The target is a DUF2442 domain-containing protein from Martelella sp. AD-3.

Target sequence: MVSVGRRVPRLAAVEPREGRKLFVRFDDGREKTVDLAPALESRRLYKPLREDDALFRSFRINEYRNAIEWNDALDFSAMWLEALPPSEFTNDDFHSTMERQDRSEP

Starting antibody Fv, numbered sequentially along each chain: VH: QVQLQQSGAELMKPGASVKISCKATGYDFTSYEMAWVKQRPGHGLEWIGEIDIEDGETNYNEKFKGKATFTADTSSNTAYMQLSSLTSEDSAVYYCARIDDHDGGLEYWGQGTTLTVSS VL: DIQMTQTTSSLSASLGDRVTISCRASQDVVFALNWYQQKPDGTVKLLIYYNYKLASGVPSRFSGSGSGTDYSLTISNLEQEDIATYFCQQSLRLPFTFGGGTKLEIK

Predicted structure:
């Protein structure tokens, strides 16, 4: 039985980052980058996703935008993504690092 | 019928090591992970970690890294936990339990093994 | 790590009563919450998994409910064999963590 009254978040975009991190945007405009590794480690059924980078990166948002899916066999709900803590890494961190070392300025 | 039969109670001295066994019957041993759980009076239940029986992959609670080591012998359908450098804080009842692949529930439990560490 | 809290450490009730045991998580655990019964002899069994699903062989007088950070185990029509300590456990992510337990006694 699914608990009644909990709003189901919907995914607008999901993009892979390094390792098992995903950038996530919800329909209401919230964004974050989350690390799925501890969640993937919590279930034996996710073992292929832990062991195969290409498989992990092959996810797609399902038709109802309430989960991401892999090969029609595995999924990970938007509710779970919403509950995961944000990662510390951001685009600003990458740009700042690049600016100090590799930036070409006009 | 799934059964997990643990080895008997242990009385140990500080600084020693002990190995607790958990023999599985009634299911395909290599198809599941095995968890280990510690229970001390006043501290409730603590998840020590788990081992995937198929390939030996382990996950340890950070609190128990260096303390606990998991192994398994698929020829005897037995999982093991070794506790090293024993102290009085290791005195507890220890359980093995089979983990469900989908929800992380500890579906079947062993009967428990009491460990007493005293000088 | 996700901290699980059962603020009621012990509870007394009469046979036939409806009893509710509470469990609070330090963050949303998205229904990844399991309940266990430990009998006085040390025997442990899974009662409820994924918040609301009844484990095999568990009487229907046991039920789970809740969402987000707040979860409950309800025992309707309390029976003598329900003398036990009840633990919640989150399985959202490693490391798995348990509540401190609620000991149920029958008057």

All structures and binding changes below are computed predictions, and none has been confirmed by measurement.

## Light-chain F31D

The thing to know about F31D is that it is predicted to strengthen the interaction with the target. Phe31, in CDR-L1, only grazes target Ser3 and Met79, and Asp31 keeps just the light touch on Ser3. The contacts don't explain the gain, though a small polar group may suit this spot better than a poorly buried ring. This mutant becomes the reference, the design that new swaps are made on and compared with.

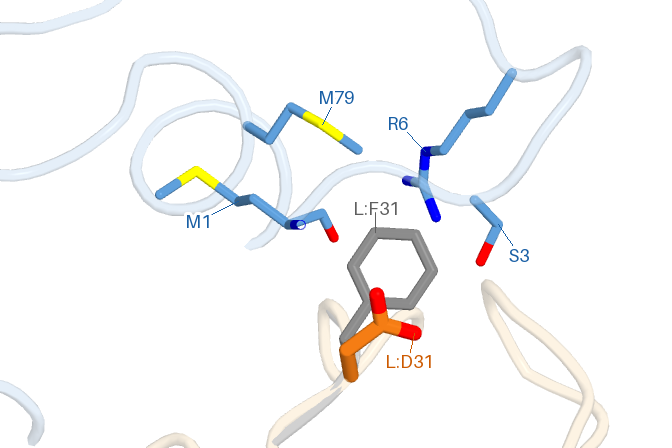
Light-chain F31D near target Met1, Ser3, Arg6 and Met79, with the old side chain gray, the new one orange and target residues blue. Each close-up shows one of several predicted models, with close polar atoms joined by dashes; the description keeps to bonds found in a majority of the models.

## Heavy-chain G104Y

Predicted binding after G104Y: sharply reduced. Gly104, in CDR-H3, brushes target Ser42 and Arg43. Tyr104 presses against these and Arg44, and hydrogen bonds to the Arg44 backbone. But heavy-chain Asp101 loses its packing against Arg44 and its backbone bond to target Leu45, and heavy-chain His102 loses its bond to Arg43. The ring seems to displace its own loop, so Gly104 stays.

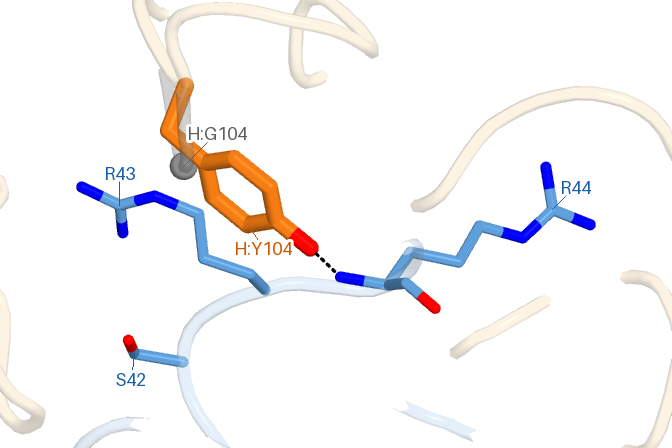
Heavy-chain G104Y beside target Ser42, Arg43 and Arg44.

## Light-chain R93G

Should R93G be adopted, the target is expected to be held about equally tightly. Arg93, in CDR-L3, lies against target Pro38, Ala39 and Pro85, while Gly93 merely skims Pro38 and Ser42. The backbone bond from light-chain Leu92 to target Trp80 also goes. Arginine apparently contributes little net benefit on this nonpolar patch. The reference is unchanged.

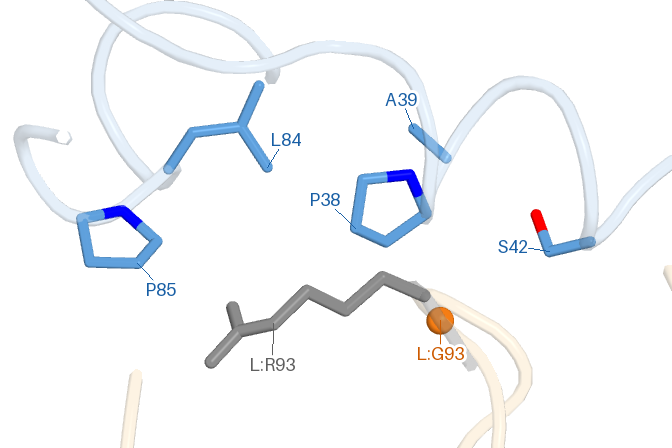
Light-chain R93G with target Pro38, Ala39, Ser42 and Pro85.

## Light-chain V30I

The thing to know about V30I is that it weakens the modelled interaction. Val30, in CDR-L1, rests on target Met79, and the longer Ile30 reaches Trp80 as well. Extra hydrophobic contact would usually help, so the contacts don't account for this result. Perhaps the added carbon fits awkwardly against the helix. Val30 stays.

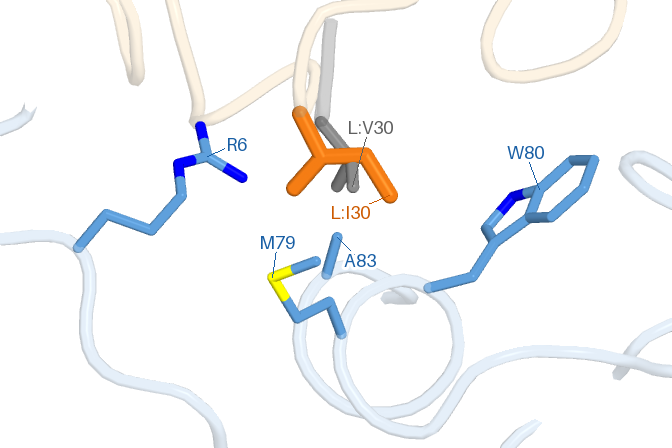
Light-chain V30I next to target Met79, Trp80 and Ala83.

## Light-chain R93I

Predicted binding after R93I: improved. Ile93 keeps arginine's contact with target Pro38 and Ala39 but gives up Pro85. The backbone of light-chain Leu92 now bonds to target Ser42 instead of Trp80, and heavy-chain Asp101 gains a salt bridge to target Arg44. Isoleucine probably covers the nonpolar patch without bringing a charge to it, whereas glycine shed the charge and the packing together. R93I joins F31D in the reference.

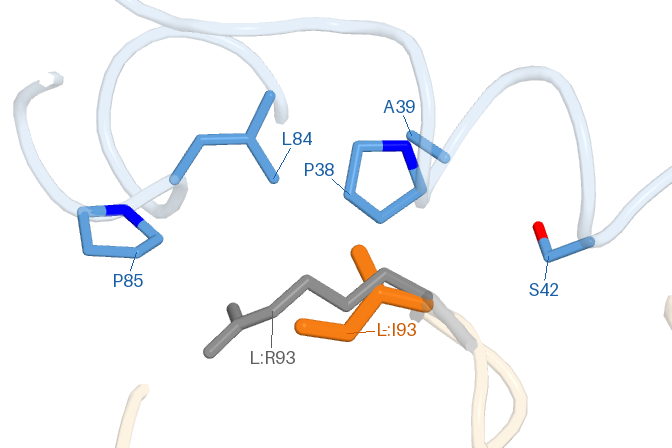
Light-chain R93I with target Pro38, Ala39, Ser42 and Pro85.

## Light-chain V30T

Should V30T be adopted, the target is predicted to be held more weakly. In the current reference, Val30 touches both target Met79 and Trp80. Thr30 leaves them for Ala83, and the salt bridge from heavy-chain Asp101 to target Arg44 disappears. Threonine has valine's shape with a hydroxyl replacing a methyl, so this site likely wants a nonpolar group and, given isoleucine, a small one. Val30 is kept.

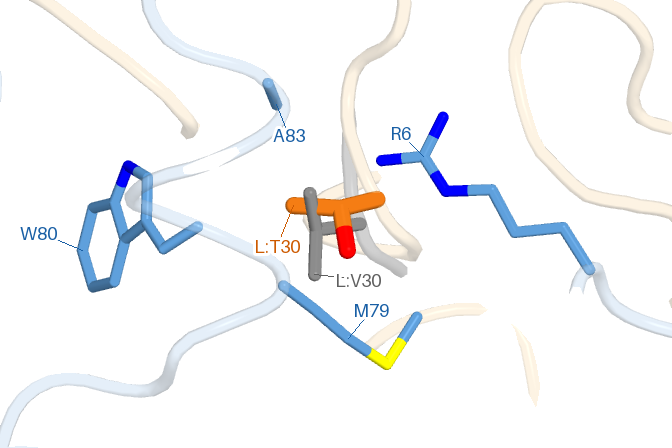
Light-chain V30T next to target Met79, Trp80 and Ala83.

## Light-chain L92Y

The thing to know about L92Y is that it leaves the predicted interaction about where it was. Leu92, in CDR-L3, leans on target Trp80. Tyr92 spreads across Trp80, Ala83 and Leu84, hydrogen bonds to the Trp80 and Leu84 backbones, and keeps its own backbone bond to Ser42.

In the heavy chain, Asp103 gains a backbone bond to target Arg43, while Asp101 loses backbone bonds to Arg44 and Leu45. Gains and losses may cancel, and the swap is not taken up.

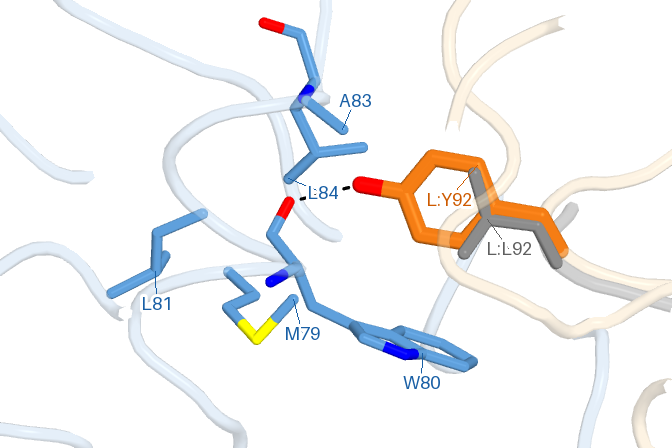
Light-chain L92Y against target Trp80, Ala83 and Leu84.

## Heavy-chain G104E

Computed binding after G104E: reduced. Where glycine made only glancing contact, Glu104 lies against target Arg43, though without a salt bridge. Heavy-chain Asp52 and Asp101 both stop packing against target Arg44, and Asp101 loses its backbone bond to it. As with tyrosine, a side chain here appears to unsettle the grip on Arg44. Gly104 remains.

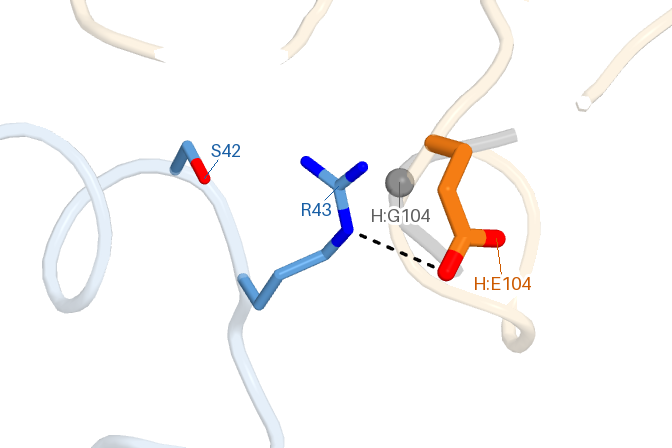
Heavy-chain G104E beside target Ser42 and Arg43.

## Heavy-chain G104D

Should G104D be adopted, the target is expected to be held more weakly. The shorter Asp104 packs against target Arg43 and does form a salt bridge with it, which glycine cannot. Yet heavy-chain Asp101 loses its packing against target Arg44 and its backbone bonds to Arg44 and Leu45. Even a well-matched charge doesn't seem to repay that disturbance, which suggests the loop needs glycine's small size or flexibility. The reference stands.

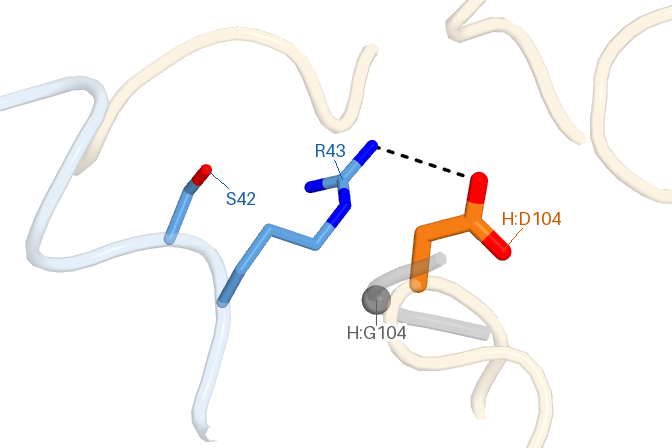
Heavy-chain G104D beside target Ser42 and Arg43.

## Light-chain L92F

The thing to know about L92F is that it strengthens the modelled interaction. Phe92 extends leucine's contact with target Trp80 to Ala83 and Leu84 and retains the backbone bond to Ser42. Light-chain Tyr52 also settles against target Met1, while heavy-chain Asp101 loses backbone bonds to Arg44 and Leu45.

Tyrosine covered the same patch and caused the same Asp101 losses with no net gain. Its hydroxyl may cost more to remove from water than its hydrogen bonds return, leaving the plain ring as the better match. L92F is added to the reference.

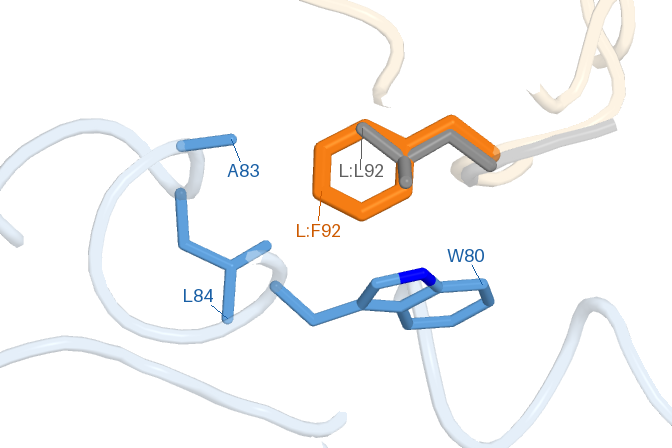
Light-chain L92F against target Trp80, Ala83 and Leu84.

## Heavy-chain H102E

Predicted binding after H102E: essentially unchanged. Like His102, Glu102 in CDR-H3 bonds to target Arg43 through its backbone and lies against Leu45. Heavy-chain Asp101 regains a backbone bond to target Arg44, while light-chain Asp31 loses a hydrogen bond that it makes to target Ser3 in the reference. The main chain may matter more than the side chain at this position. His102 stays.

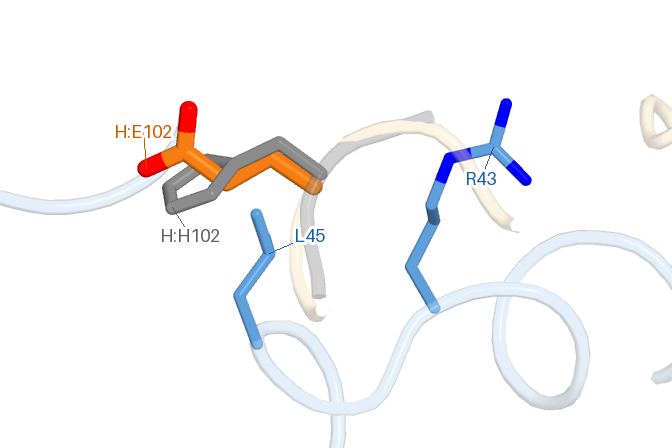
Heavy-chain H102E with target Arg43 and Leu45.

## Light-chain Y52H

Should Y52H be adopted, the modelled hold on the target is about as tight as before. Tyr52, in CDR-L2, rests against target Met1 and hydrogen bonds to its backbone, whereas His52 makes no consistent contact. Chain ends are often mobile, which could explain why this contact is worth so little. The swap is not kept.

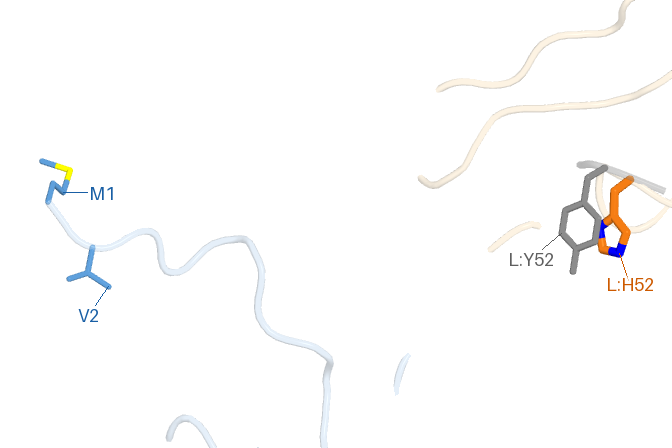
Light-chain Y52H near target Met1 and Val2.

## Heavy-chain D101E

The thing to know about D101E is that it leaves predicted binding much the same. Asp101, in CDR-H3, packs against target Arg44 and forms a salt bridge with it. Glu101 does both and adds a backbone bond to Arg44, while light-chain Tyr52 slips off target Met1. The longer acid seems to be accommodated without any advantage, so Asp101 remains.

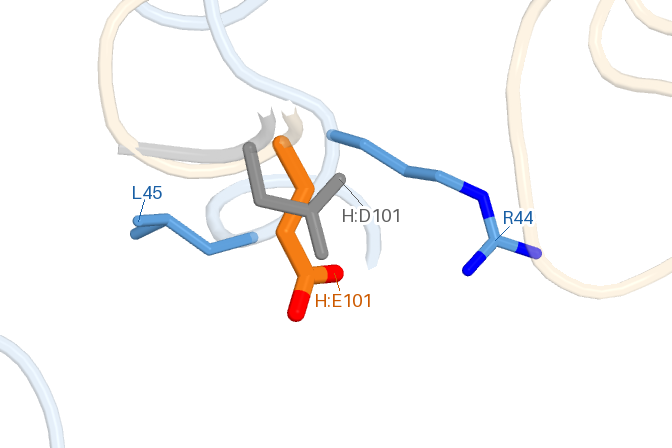
Heavy-chain D101E with target Arg44 and Leu45.

## Heavy-chain T30N

Expected binding after T30N: about the same. Thr30, in CDR-H1, sits at the fringe of the interface with only marginal contact to target Arg44, and so does Asn30. Exchanging small polar residues this far out presumably gives the target little to notice. Thr30 stays.

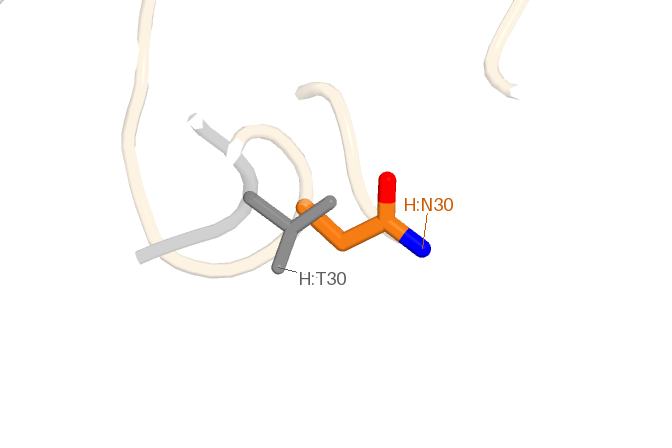
Heavy-chain T30N, with no target residue close enough to be drawn.

## Light-chain Y52N

Should Y52N be adopted, the target is predicted to be held about as firmly. Asn52 gives up tyrosine's packing and hydrogen bond at target Met1 and finds no stable replacement. This agrees with the histidine mutant and suggests that the target's N-terminal residue is a dispensable contact. The reference keeps Tyr52.

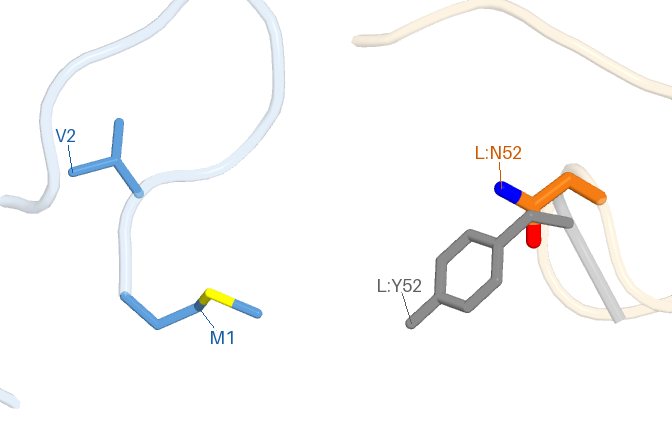
Light-chain Y52N near target Met1 and Val2.

## Heavy-chain D101Q

The thing to know about D101Q is that it makes little difference to the computed interaction. Gln101 still lies against target Arg44 but, being neutral, loses the salt bridge. Heavy-chain Asp52 and Glu54 already pair with that arginine, so a further negative charge may be redundant. Asp101 is retained.

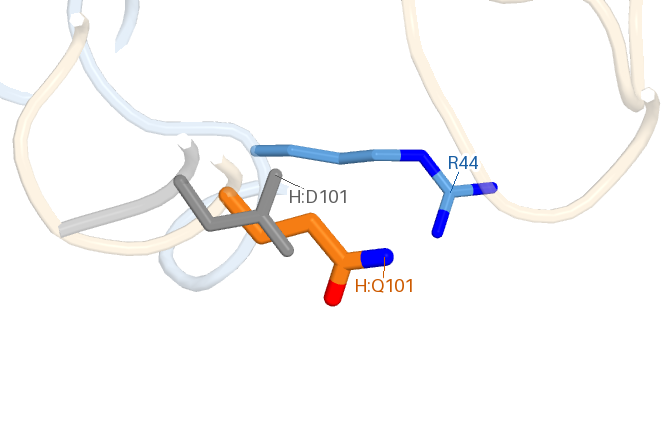
Heavy-chain D101Q beside target Arg44.

## Heavy-chain E50L

Predicted binding after E50L: roughly unchanged. Glu50, in CDR-H2, just reaches target Glu41, and Leu50 has no lasting contact. Heavy-chain Asn59 gains a hydrogen bond to Glu41, but in the light chain Asp31 loses its bond to target Ser3, Tyr52 its packing against Met1, and Leu94 its backbone bond to Pro38. Any relief from removing an acid near an acid may be offset by those losses. Glu50 stays.

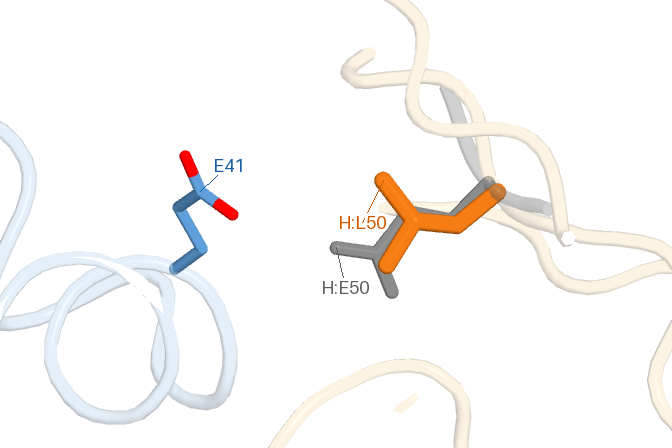
Heavy-chain E50L near target Glu41.

## Heavy-chain D101W

Should D101W be adopted, the target is expected to be held about equally well. Trp101 trades aspartate's salt bridge for packing and backbone bonds with both target Arg44 and Leu45, while heavy-chain Ser31 loses its backbone bond to Arg44. Acid, amide and large aromatic all fare alike here, so the contact they share with Arg44 may count for more than charge. The swap is not carried forward.

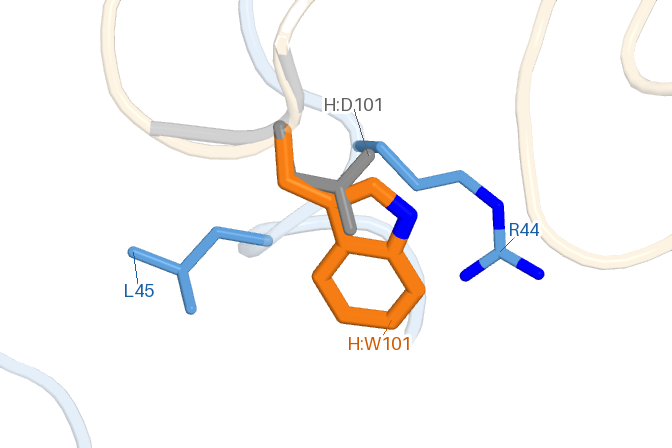
Heavy-chain D101W with target Arg44 and Leu45.

## What the predictions favor

The best design carries light-chain F31D/L92F/R93I with the heavy chain unchanged. It is predicted to bind far better than the starting antibody, and its interface is modelled with confidence.

Final sequence: VH: QVQLQQSGAELMKPGASVKISCKATGYDFTSYEMAWVKQRPGHGLEWIGEIDIEDGETNYNEKFKGKATFTADTSSNTAYMQLSSLTSEDSAVYYCARIDDHDGGLEYWGQGTTLTVSS VL: DIQMTQTTSSLSASLGDRVTISCRASQDVVDALNWYQQKPDGTVKLLIYYNYKLASGVPSRFSGSGSGTDYSLTISNLEQEDIATYFCQQSFILPFTFGGGTKLEIK

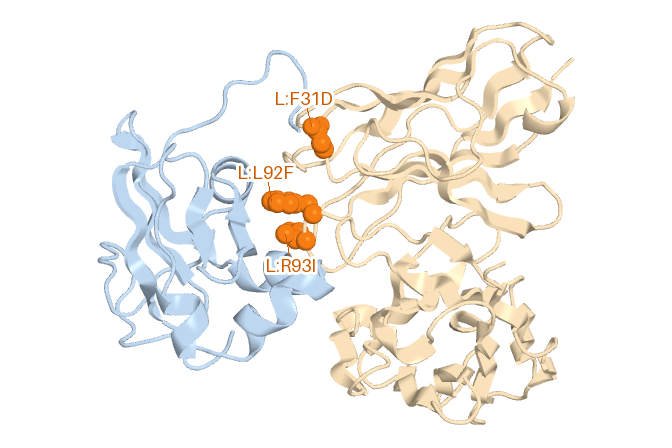
The whole final complex, with the target pale blue, the binder pale orange and the side chains changed by light-chain F31D/L92F/R93I as orange spheres.

On the light-chain side, the predictions favor well-fitted nonpolar side chains: Phe92 over target Trp80, Ala83 and Leu84, Ile93 over Pro38 and Ala39, and the compact Val30 against Met79 and Trp80. At position 31 they prefer aspartate to phenylalanine, and in the final model it hydrogen bonds to target Ser3. Light-chain Leu94 and Phe96 cover target Ser42, and Asp28 pairs with Arg6, though these were never varied.

On the heavy-chain side, the acidic CDR-H2 residues Asp52, Glu54, Asp55 and Glu57, also untested, meet target Arg44, Lys47 and Arg50. CDR-H3 lies along target Arg43 to Leu45, where the predictions tolerate varied side chains at 101 and 102 but favor glycine at 104.

The swaps to avoid, going by the models, are bulky or acidic residues at heavy-chain 104 and larger or more polar ones at light-chain 30. Little is predicted to come from reworking heavy-chain 30 and 50 or light-chain 52. Above all, the predictions favor filling the target's nonpolar patches while keeping the heavy chain seated against Arg44, since a new contact can cost more than it brings.